Mutating an antibody Fv against an iron-molybdenum cofactor biosynthesis domain protein

The target was a dinitrogenase iron-molybdenum cofactor biosynthesis domain-containing protein from Pseudomonadota.

Target sequence: MKIAIAVTSSEEDAHVDRRGARAPYYLILTTDSGLSKILSNPVSQDERRVGPQAAAFLVSEGVDEVVAGDFGPKFRAELENNKITCTEMTGTASQVIDKLMS

Starting Fv, with the heavy chain (HC) and light chain (LC) each numbered sequentially: VH: DVQLKQSGSSLVQPSQSLSVTCTVSGFSLTDYNVHWVRQSPGKGLEWLGVINDDGETTYNAAFISRLSITKDNSKSQVFFKMNSLQARDTAIYYCARGLDDDDIPSGMDYWGQGTSVTVSS VL: DIQVTQTPSSLSASLGGKVTITCKTSQDIDQSLAWYQHKPGKGPRLLIHYASELQPGIPSRFSGSGSGRDYSFSISNLEPEDIATYYCLQTYGSFTFGGGTKLEIK

Backbone model:
Amino acid sequence: MKIAIAVTSSEEDAHVDRRGARAPYYLILTTDSGLSKILSNPVSQDERRVGPQAAAFLVSEGVDEVVAGDFGPKFRAELENNKITCTEMTGTASQVIDKLMS
Amino acid sequence: DVQLKQSGSSLVQPSQSLSVTCTVSGFSLTDYNVHWVRQSPGKGLEWLGVINDDGETTYNAAFISRLSITKDNSKSQVFFKMNSLQARDTAIYYCARGLDDDDIPSGMDYWGQGTSVTVSS
Amino acid sequence: DIQVTQTPSSLSASLGGKVTITCKTSQDIDQSLAWYQHKPGKGPRLLIHYASELQPGIPSRFSGSGSGRDYSFSISNLEPEDIATYYCLQTYGSFTFGGGTKLEIK
């Protein structure tokens, strides 16, 4: 299972970003192995259609779940149409990973 | 290229209504929210409400009973109407484009020139 | 309703100096805060959004920080064109401006 965590920076213990679609980075957690990697969000600075475009990016990465502080309505709709779970959480990446892996 | 142009200044009698038209260019009203803000001498900046790209509105609770925001997407126009004006409503009224196309609202990046409204006695 | 308390209401500082303005909110707004510059006769100018993200074209001597309920805005290397009133804006719920800070350069 792959989980994308929207994060505010590429630092090891970044904060979860409120902006599900415009976060500068996603931390990709593979729950079977516990391994994680950081990806830049290619659409975070785009002028338009950020929700659908961020969702398409996450679909292409094989993501099953997205964790963010909040989800814009078009971002949420597109994720749900692709059977990706939307989960609202706050805190640091390590705090969120601990909760997801427990 | 992004512009918001507002209709001109008004002198309004107490209890009358204010109407301001905001005409936009360089972007589509089906892609962006438009907010209304006023600046008064006593209170500084005050957010009044927003009309979303899908046409839904949210108003500041203090104004909800006398405020109406509508738009015509094909004419690129947003219409602001406020009823029952009193002296305390004397202000400069602005329309502004929302920052956050299709995501979490995060501010207003482009502003109209302002419409000066004076409520006489 | 999210209340915003901005301090101080006015400031006086020297050219080349540094000033700091704070905004406190009645609840956690998760960095959903913007900072505006407003000069007489002009529309407000967005400087910073999402607590710390500078708008394109805004000089790096403007900065913002904070989280939760406590946010700060600073201007370093003050220049004469920085004379203005500055406002924070919470964008978590229905928008709410702070009361403003009038900056003078002595």

All structures and outcomes here are computed predictions, and none was checked by experiment.

The first variant was HC E56L/I104D. HC E56 had no stable contact, whereas HC I104, in CDR-H3, lay against target R18, R19, D70 and F71. The variant was predicted to leave the antibody far less able to bind, so the starting design remained the current lead. No reliable binding mode emerged. An aspartate beside target D70 and F71 would probably be unwelcome, though the two mutations were not separated.

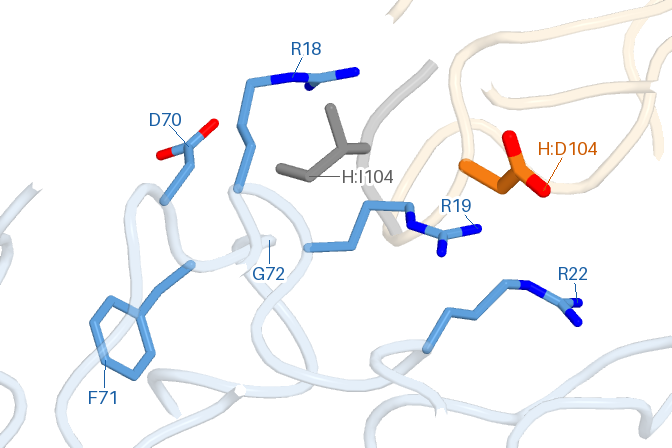
HC I104D among target R18, R19, R22, D70, F71 and G72, with the old side chain gray, the new one orange and target residues blue. The close-ups each come from a single predicted structure, whose polar contacts are dashed; the description keeps to bonds found in a majority of the models.

Next, HC I104R came with LC S32I, which replaced a serine hydrogen-bonded to target R18. In the model, the pair seemed to hurt binding badly and was dropped. The Fv could not be placed with confidence. Plausibly, the new arginine was repelled by target R18 and R19, while the new isoleucine lacked serine's hydroxyl.

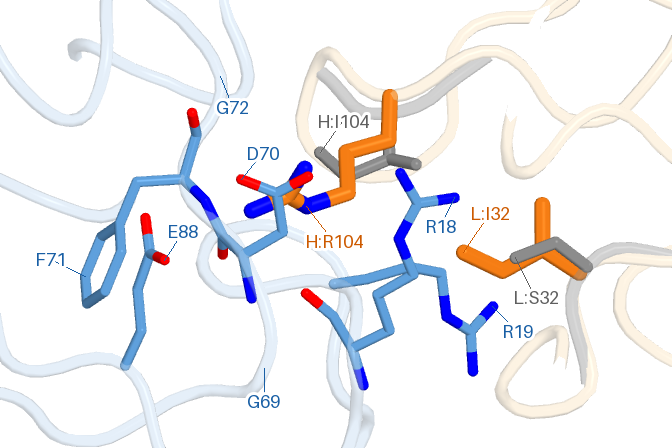
HC I104R and LC S32I, overlaid on the earlier pose, near target R18, R19, D70 and F71.

HC E56S/D100H removed two acids: HC E56 had no steady partner, and HC D100 only grazed target R22. With both mutations included, the antibody was expected to outbind the current lead, and it took over that role. HC S56 still made no lasting contact, but HC H100 now rested against target R22. A ring lying along the arginine was a likely source of the gain, although neither mutation was tried alone.

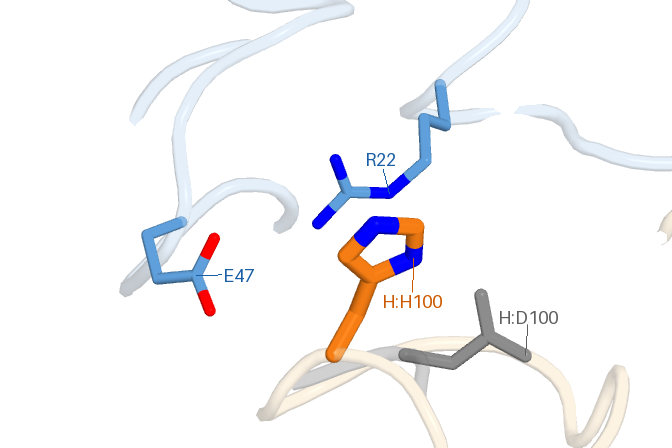
HC D100H beside target R22 and E47.

HC H100Y then changed that ring on target R22, while LC D30Q replaced a CDR-L1 aspartate lying against target R18. When modeled, the combination appeared to enhance binding greatly, and it became the current lead. HC Y100 stayed on target R22, and LC Q30 kept target R18 while also reaching T90. The broader ring may have covered the arginine better, and the longer glutamine may have added contact surface.

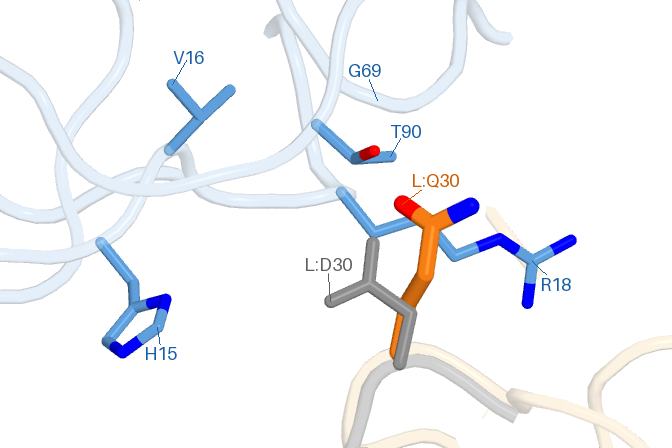
LC D30Q with target H15, V16, R18, G69 and T90.

HC D53Q/I104Q altered a CDR-H2 aspartate salt-bridged to target K74 and the isoleucine then touching target R18, D70 and F71. Against the target, this form was predicted to perform far worse than the current lead. Its placement was uncertain, but losing a charge pair and making a hydrophobic contact polar could both have contributed.

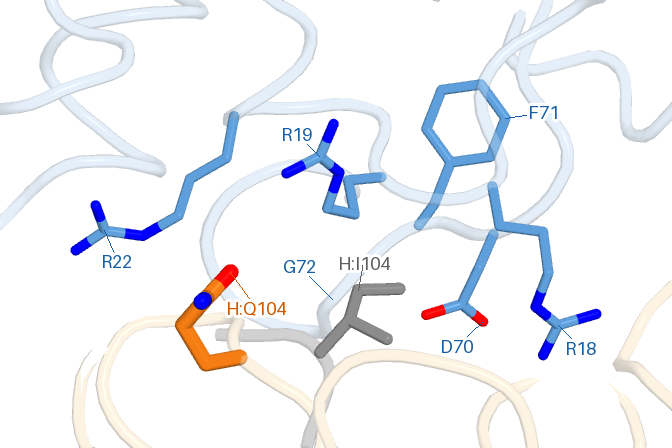
HC I104Q among target R18, R19, D70 and F71.

HC Y100K and LC Y50D replaced two tyrosines. The first lay on target R22; the second covered target D17, R18 and R19, hydrogen-bonding to D17 and the R18 backbone. The variant was predicted to be less able to bind than the current lead. HC K100 only brushed target R22, Q45 and E47, and HC I104 lost target F71. New salt bridges joined LC D50 to target R19 and HC D101 to target R22, but apparently could not make up for the two rings.

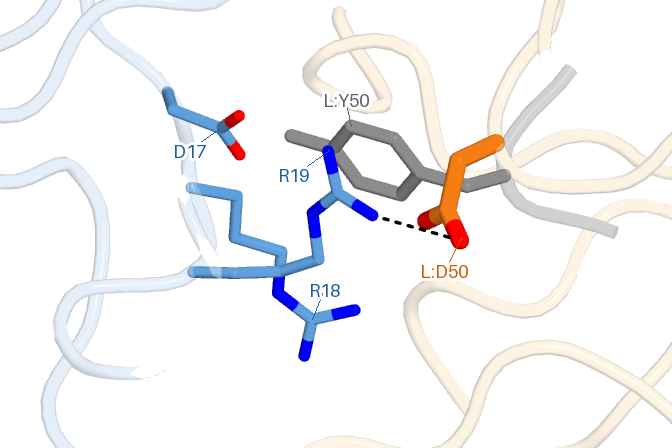
LC Y50D beside target D17, R18 and R19.

HC Y100D put the original acid in place of the ring on target R22, alongside LC T91V at a CDR-L3 position just reaching target R18. Computed binding seemed to suffer greatly, and the current lead stood. HC D100 held no steady contact, and LC V91 remained marginal. HC D102 gained target G72, but HC D101 lost its packing with target R48, and the LC Y92 backbone lost its hydrogen bond to target R18. The disturbance apparently spread beyond the mutated sites.

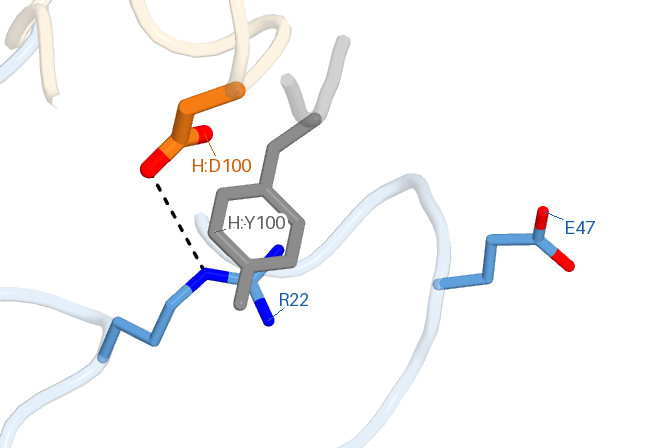
HC Y100D near target R22 and E47.

HC Y100N with LC T91I revisited the same ring on target R22 and threonine near target R18. With these included, the antibody was expected to fall far short of the current lead. HC N100 merely skimmed target E47, as LC I91 did target R18. HC D101 swapped target R48 for R22, HC D102 picked up target G72, and HC D53 lost its bridge to target K74. Neutrality alone seemed insufficient at HC 100, though the light-chain mutation may have shared the blame.

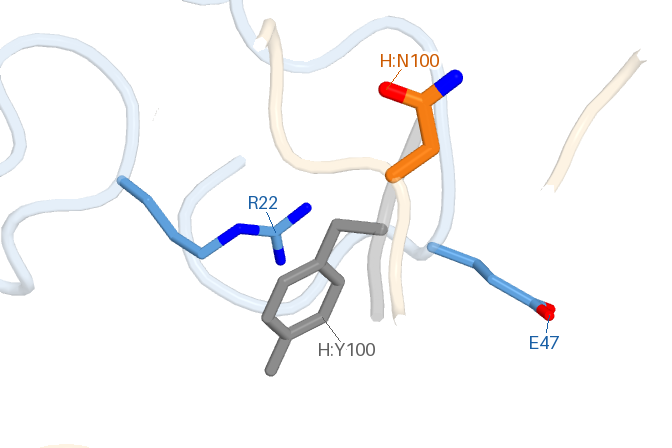
HC Y100N near target R22 and E47.

HC R97Y changed a residue at the base of CDR-H3 that scarcely met target E47, and LC S32I again replaced the serine bonded to target R18. The modeled pair appeared to impair binding severely and was not kept. It gave no dependable complex. Both variants containing LC S32I fared badly, hinting that the hydroxyl mattered, but each carried another mutation.

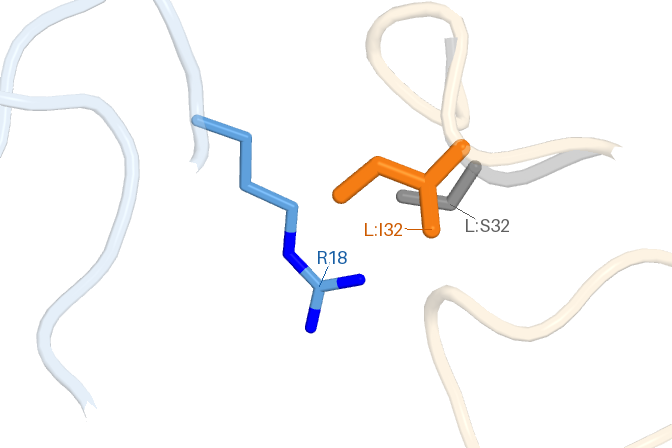
LC S32I, overlaid on the earlier pose, beside target R18.

HC Y100D/D101N changed the ring on target R22 and its neighbor, an aspartate that lay against target R48, salt-bridged it and hydrogen-bonded to the R49 backbone. This form performed worse than the current lead in the prediction. HC D100 hardly reached target R22, and HC N101 had no stable partner. Since asparagine nearly preserves aspartate's shape, charge probably helped hold HC 101 in place.

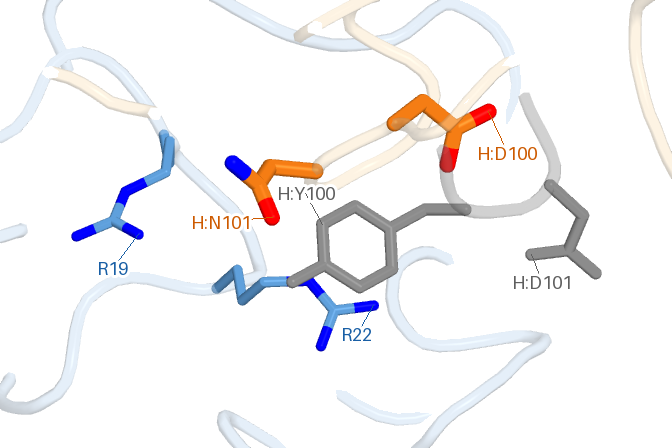
HC Y100D/D101N near target R19 and R22, with the earlier binder overlaid on the new pose.

HC Y100R, at the contact with target R22, was paired with LC E53Q, at a CDR-L2 glutamate salt-bridged to target R19. The variant was predicted to leave the antibody less able to bind, and was set aside. HC R100 still lay against target R22 but brought like charges together. LC Q53 barely reached target R19, and HC D101 lost its bridge to target R48. Poorer electrostatics were the likely cause.

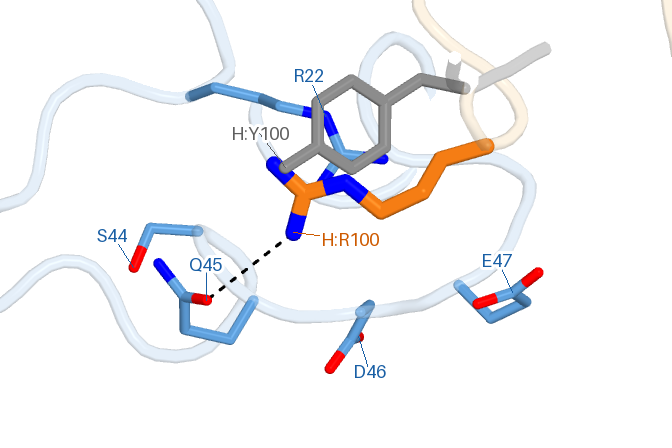
HC Y100R with target R22, S44, Q45, D46 and E47.

HC Y32K/D101I replaced a CDR-H1 tyrosine at the fringe of target E47 and R48, and the aspartate holding target R48 and R49. In the model, this seemed to hurt binding greatly relative to the current lead. No trustworthy arrangement was found, but adding a positive charge and removing a negative one near target R48 would presumably be unfavorable.

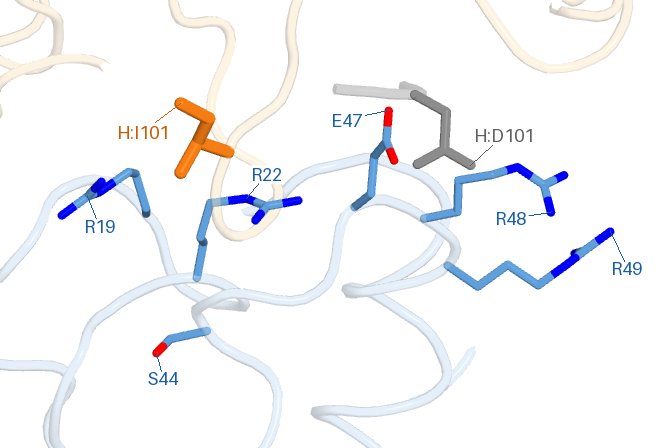
HC D101I, overlaid on the earlier pose, near target R22, E47, R48 and R49.

HC D101I, at the same contact with target R48 and R49, then came with LC Y92H. LC Y92 had leaned on target R18 and bonded to it through its own backbone. With both included, the antibody was expected to underperform the current lead by a wide margin. The docking was again unresolved. An isoleucine unable to replace the carboxylate's polar bonds was the common suspect.

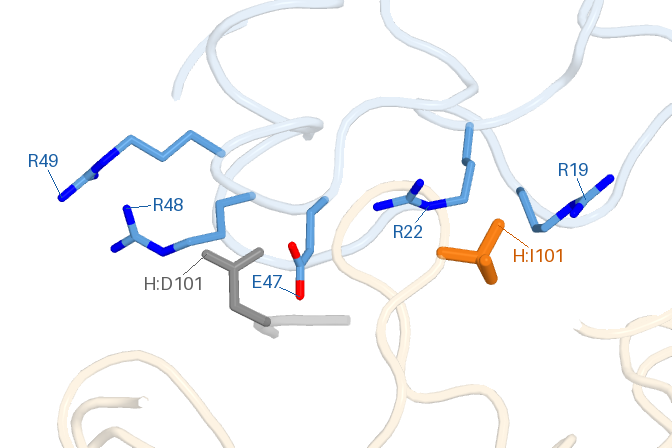
HC D101I, overlaid on the earlier pose, with target R19, R22, E47, R48 and R49.

HC D101L/D102P changed that aspartate on target R48 and R49 along with the next one, which had no steady contact in the current lead. As modeled, the pair appeared to impair binding heavily and was discarded. HC L101 only grazed target E47, and HC P102 brushed target R49, V50 and K74. HC D53 lost its bridge to target K74 and HC I104 left target F71, suggesting that the missing charge or the rigid proline had shifted the loop.

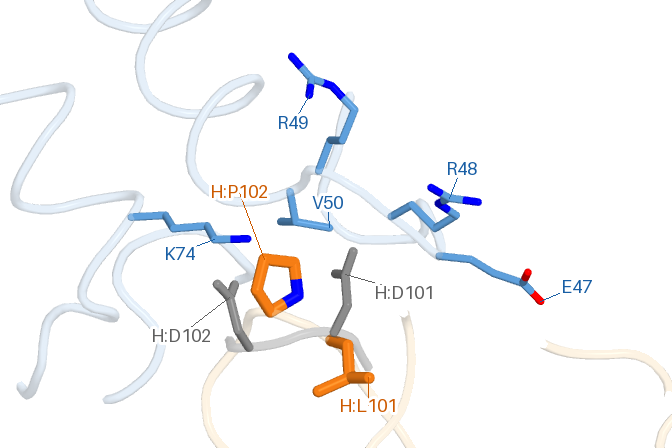
HC D101L/D102P with target E47, R48, R49, V50 and K74.

HC D53Y replaced the aspartate bridged to target K74, and LC Q31R a glutamine without a stable partner. Against the target, this form was predicted to perform better than the current lead, and both mutations were carried forward. HC Y53 lay across P73 and K74 in a target helix, where nonpolar contact may have outweighed the lost salt bridge. LC R31 made no steady contact, so the contacts did not explain any part it played.

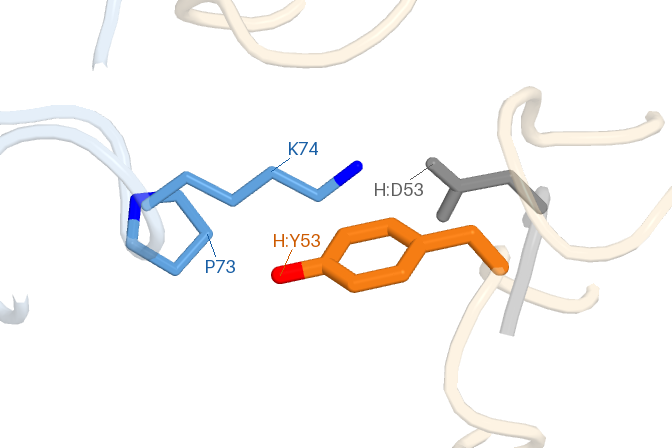
HC D53Y beside target P73 and K74.

HC Y100D with LC T91V was repeated on this background, again changing the ring on target R22 and the threonine near target R18. The variant was predicted to be far less able to bind than the current lead. HC D100 had no lasting contact, and LC V91 stayed peripheral. HC D101 moved from target R48 to R22, HC D102 gained target G51, and HC Y53 lost target P73. The ring at HC 100 may therefore have helped position its neighbors.

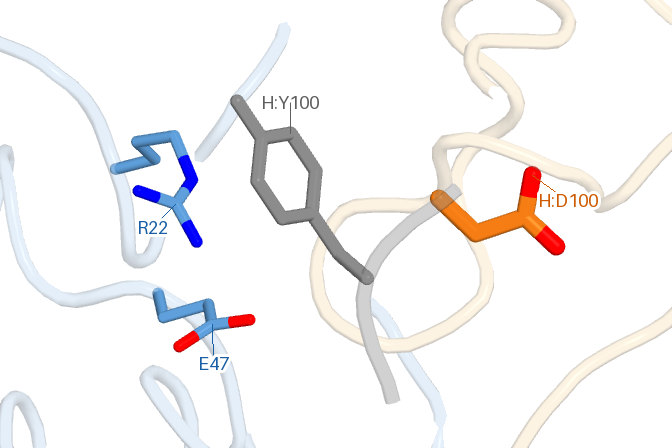
HC Y100D with target R22 and E47.

HC P105Y changed a CDR-H3 proline just touching target R18, and LC Y50L the tyrosine spanning target D17, R18 and R19. The pair seemed to hurt computed binding badly and was not retained. There was no convincing pose to inspect. Leucine cannot supply tyrosine's side-chain hydrogen bonds, and removing the proline may have loosened the loop.

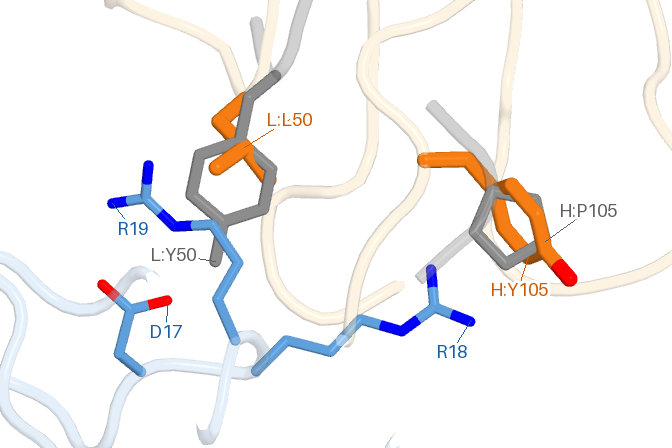
LC Y50L and HC P105Y near target D17, R18 and R19.

HC D103W/I104Y replaced an aspartate salt-bridged to target R22 and the isoleucine against target R18, R19, D70 and F71. With these included, the antibody was expected to bind far more weakly than the current lead. HC W103 lay on target G72 and P73, while HC Y53 lost that proline. HC Y104 touched target R19 and D70 and hydrogen-bonded to the backbone of G20, A21, D70 and G72. These contacts apparently did not repay the lost salt bridge and the packing with target R18 and F71.

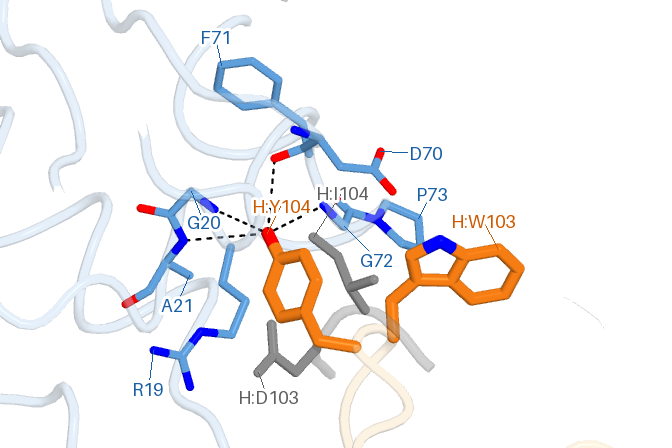
HC D103W/I104Y among target R19, G20, A21, D70, F71, G72 and P73.

The best design overall carried HC D53Y/E56S/D100Y and LC D30Q/Q31R. It had a confidently modeled interface and was predicted to bind far better than the start.

Final sequence: VH: DVQLKQSGSSLVQPSQSLSVTCTVSGFSLTDYNVHWVRQSPGKGLEWLGVINYDGSTTYNAAFISRLSITKDNSKSQVFFKMNSLQARDTAIYYCARGLYDDDIPSGMDYWGQGTSVTVSS VL: DIQVTQTPSSLSASLGGKVTITCKTSQDIQRSLAWYQHKPGKGPRLLIHYASELQPGIPSRFSGSGSGRDYSFSISNLEPEDIATYYCLQTYGSFTFGGGTKLEIK

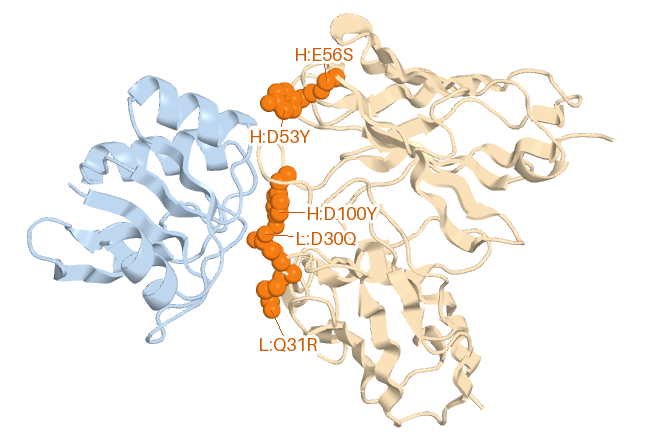
The final complex, with the target pale blue, the binder pale orange and side chains that differ from the start as orange spheres.

The predictions favored meeting this arginine-rich surface with a mixture of acids and aromatic rings. In the final model, HC D31 and D101 paired with target R48, HC D103 with target R22, and LC E53 with target R19, while HC D102 bonded to the backbone of target V50 and G51. Tyrosine was favored at HC 100, on target R22, and at HC 53, on target P73 and K74. HC I104 supplied a compact hydrophobic contact between two target loops, and LC Q30, S32, Y50 and Y92 surrounded target R18 with packing and hydrogen bonds.

The predictions disfavored charged, polar or bulky aromatic replacements at HC 104, non-aromatic residues at HC 100, loss of the carboxylate at HC 101, and the substitutions tried at LC 32, 50 and 91. Because every variant carried two mutations, these preferences remained inferences, best supported at HC 100, 101 and 104, where several different pairings agreed.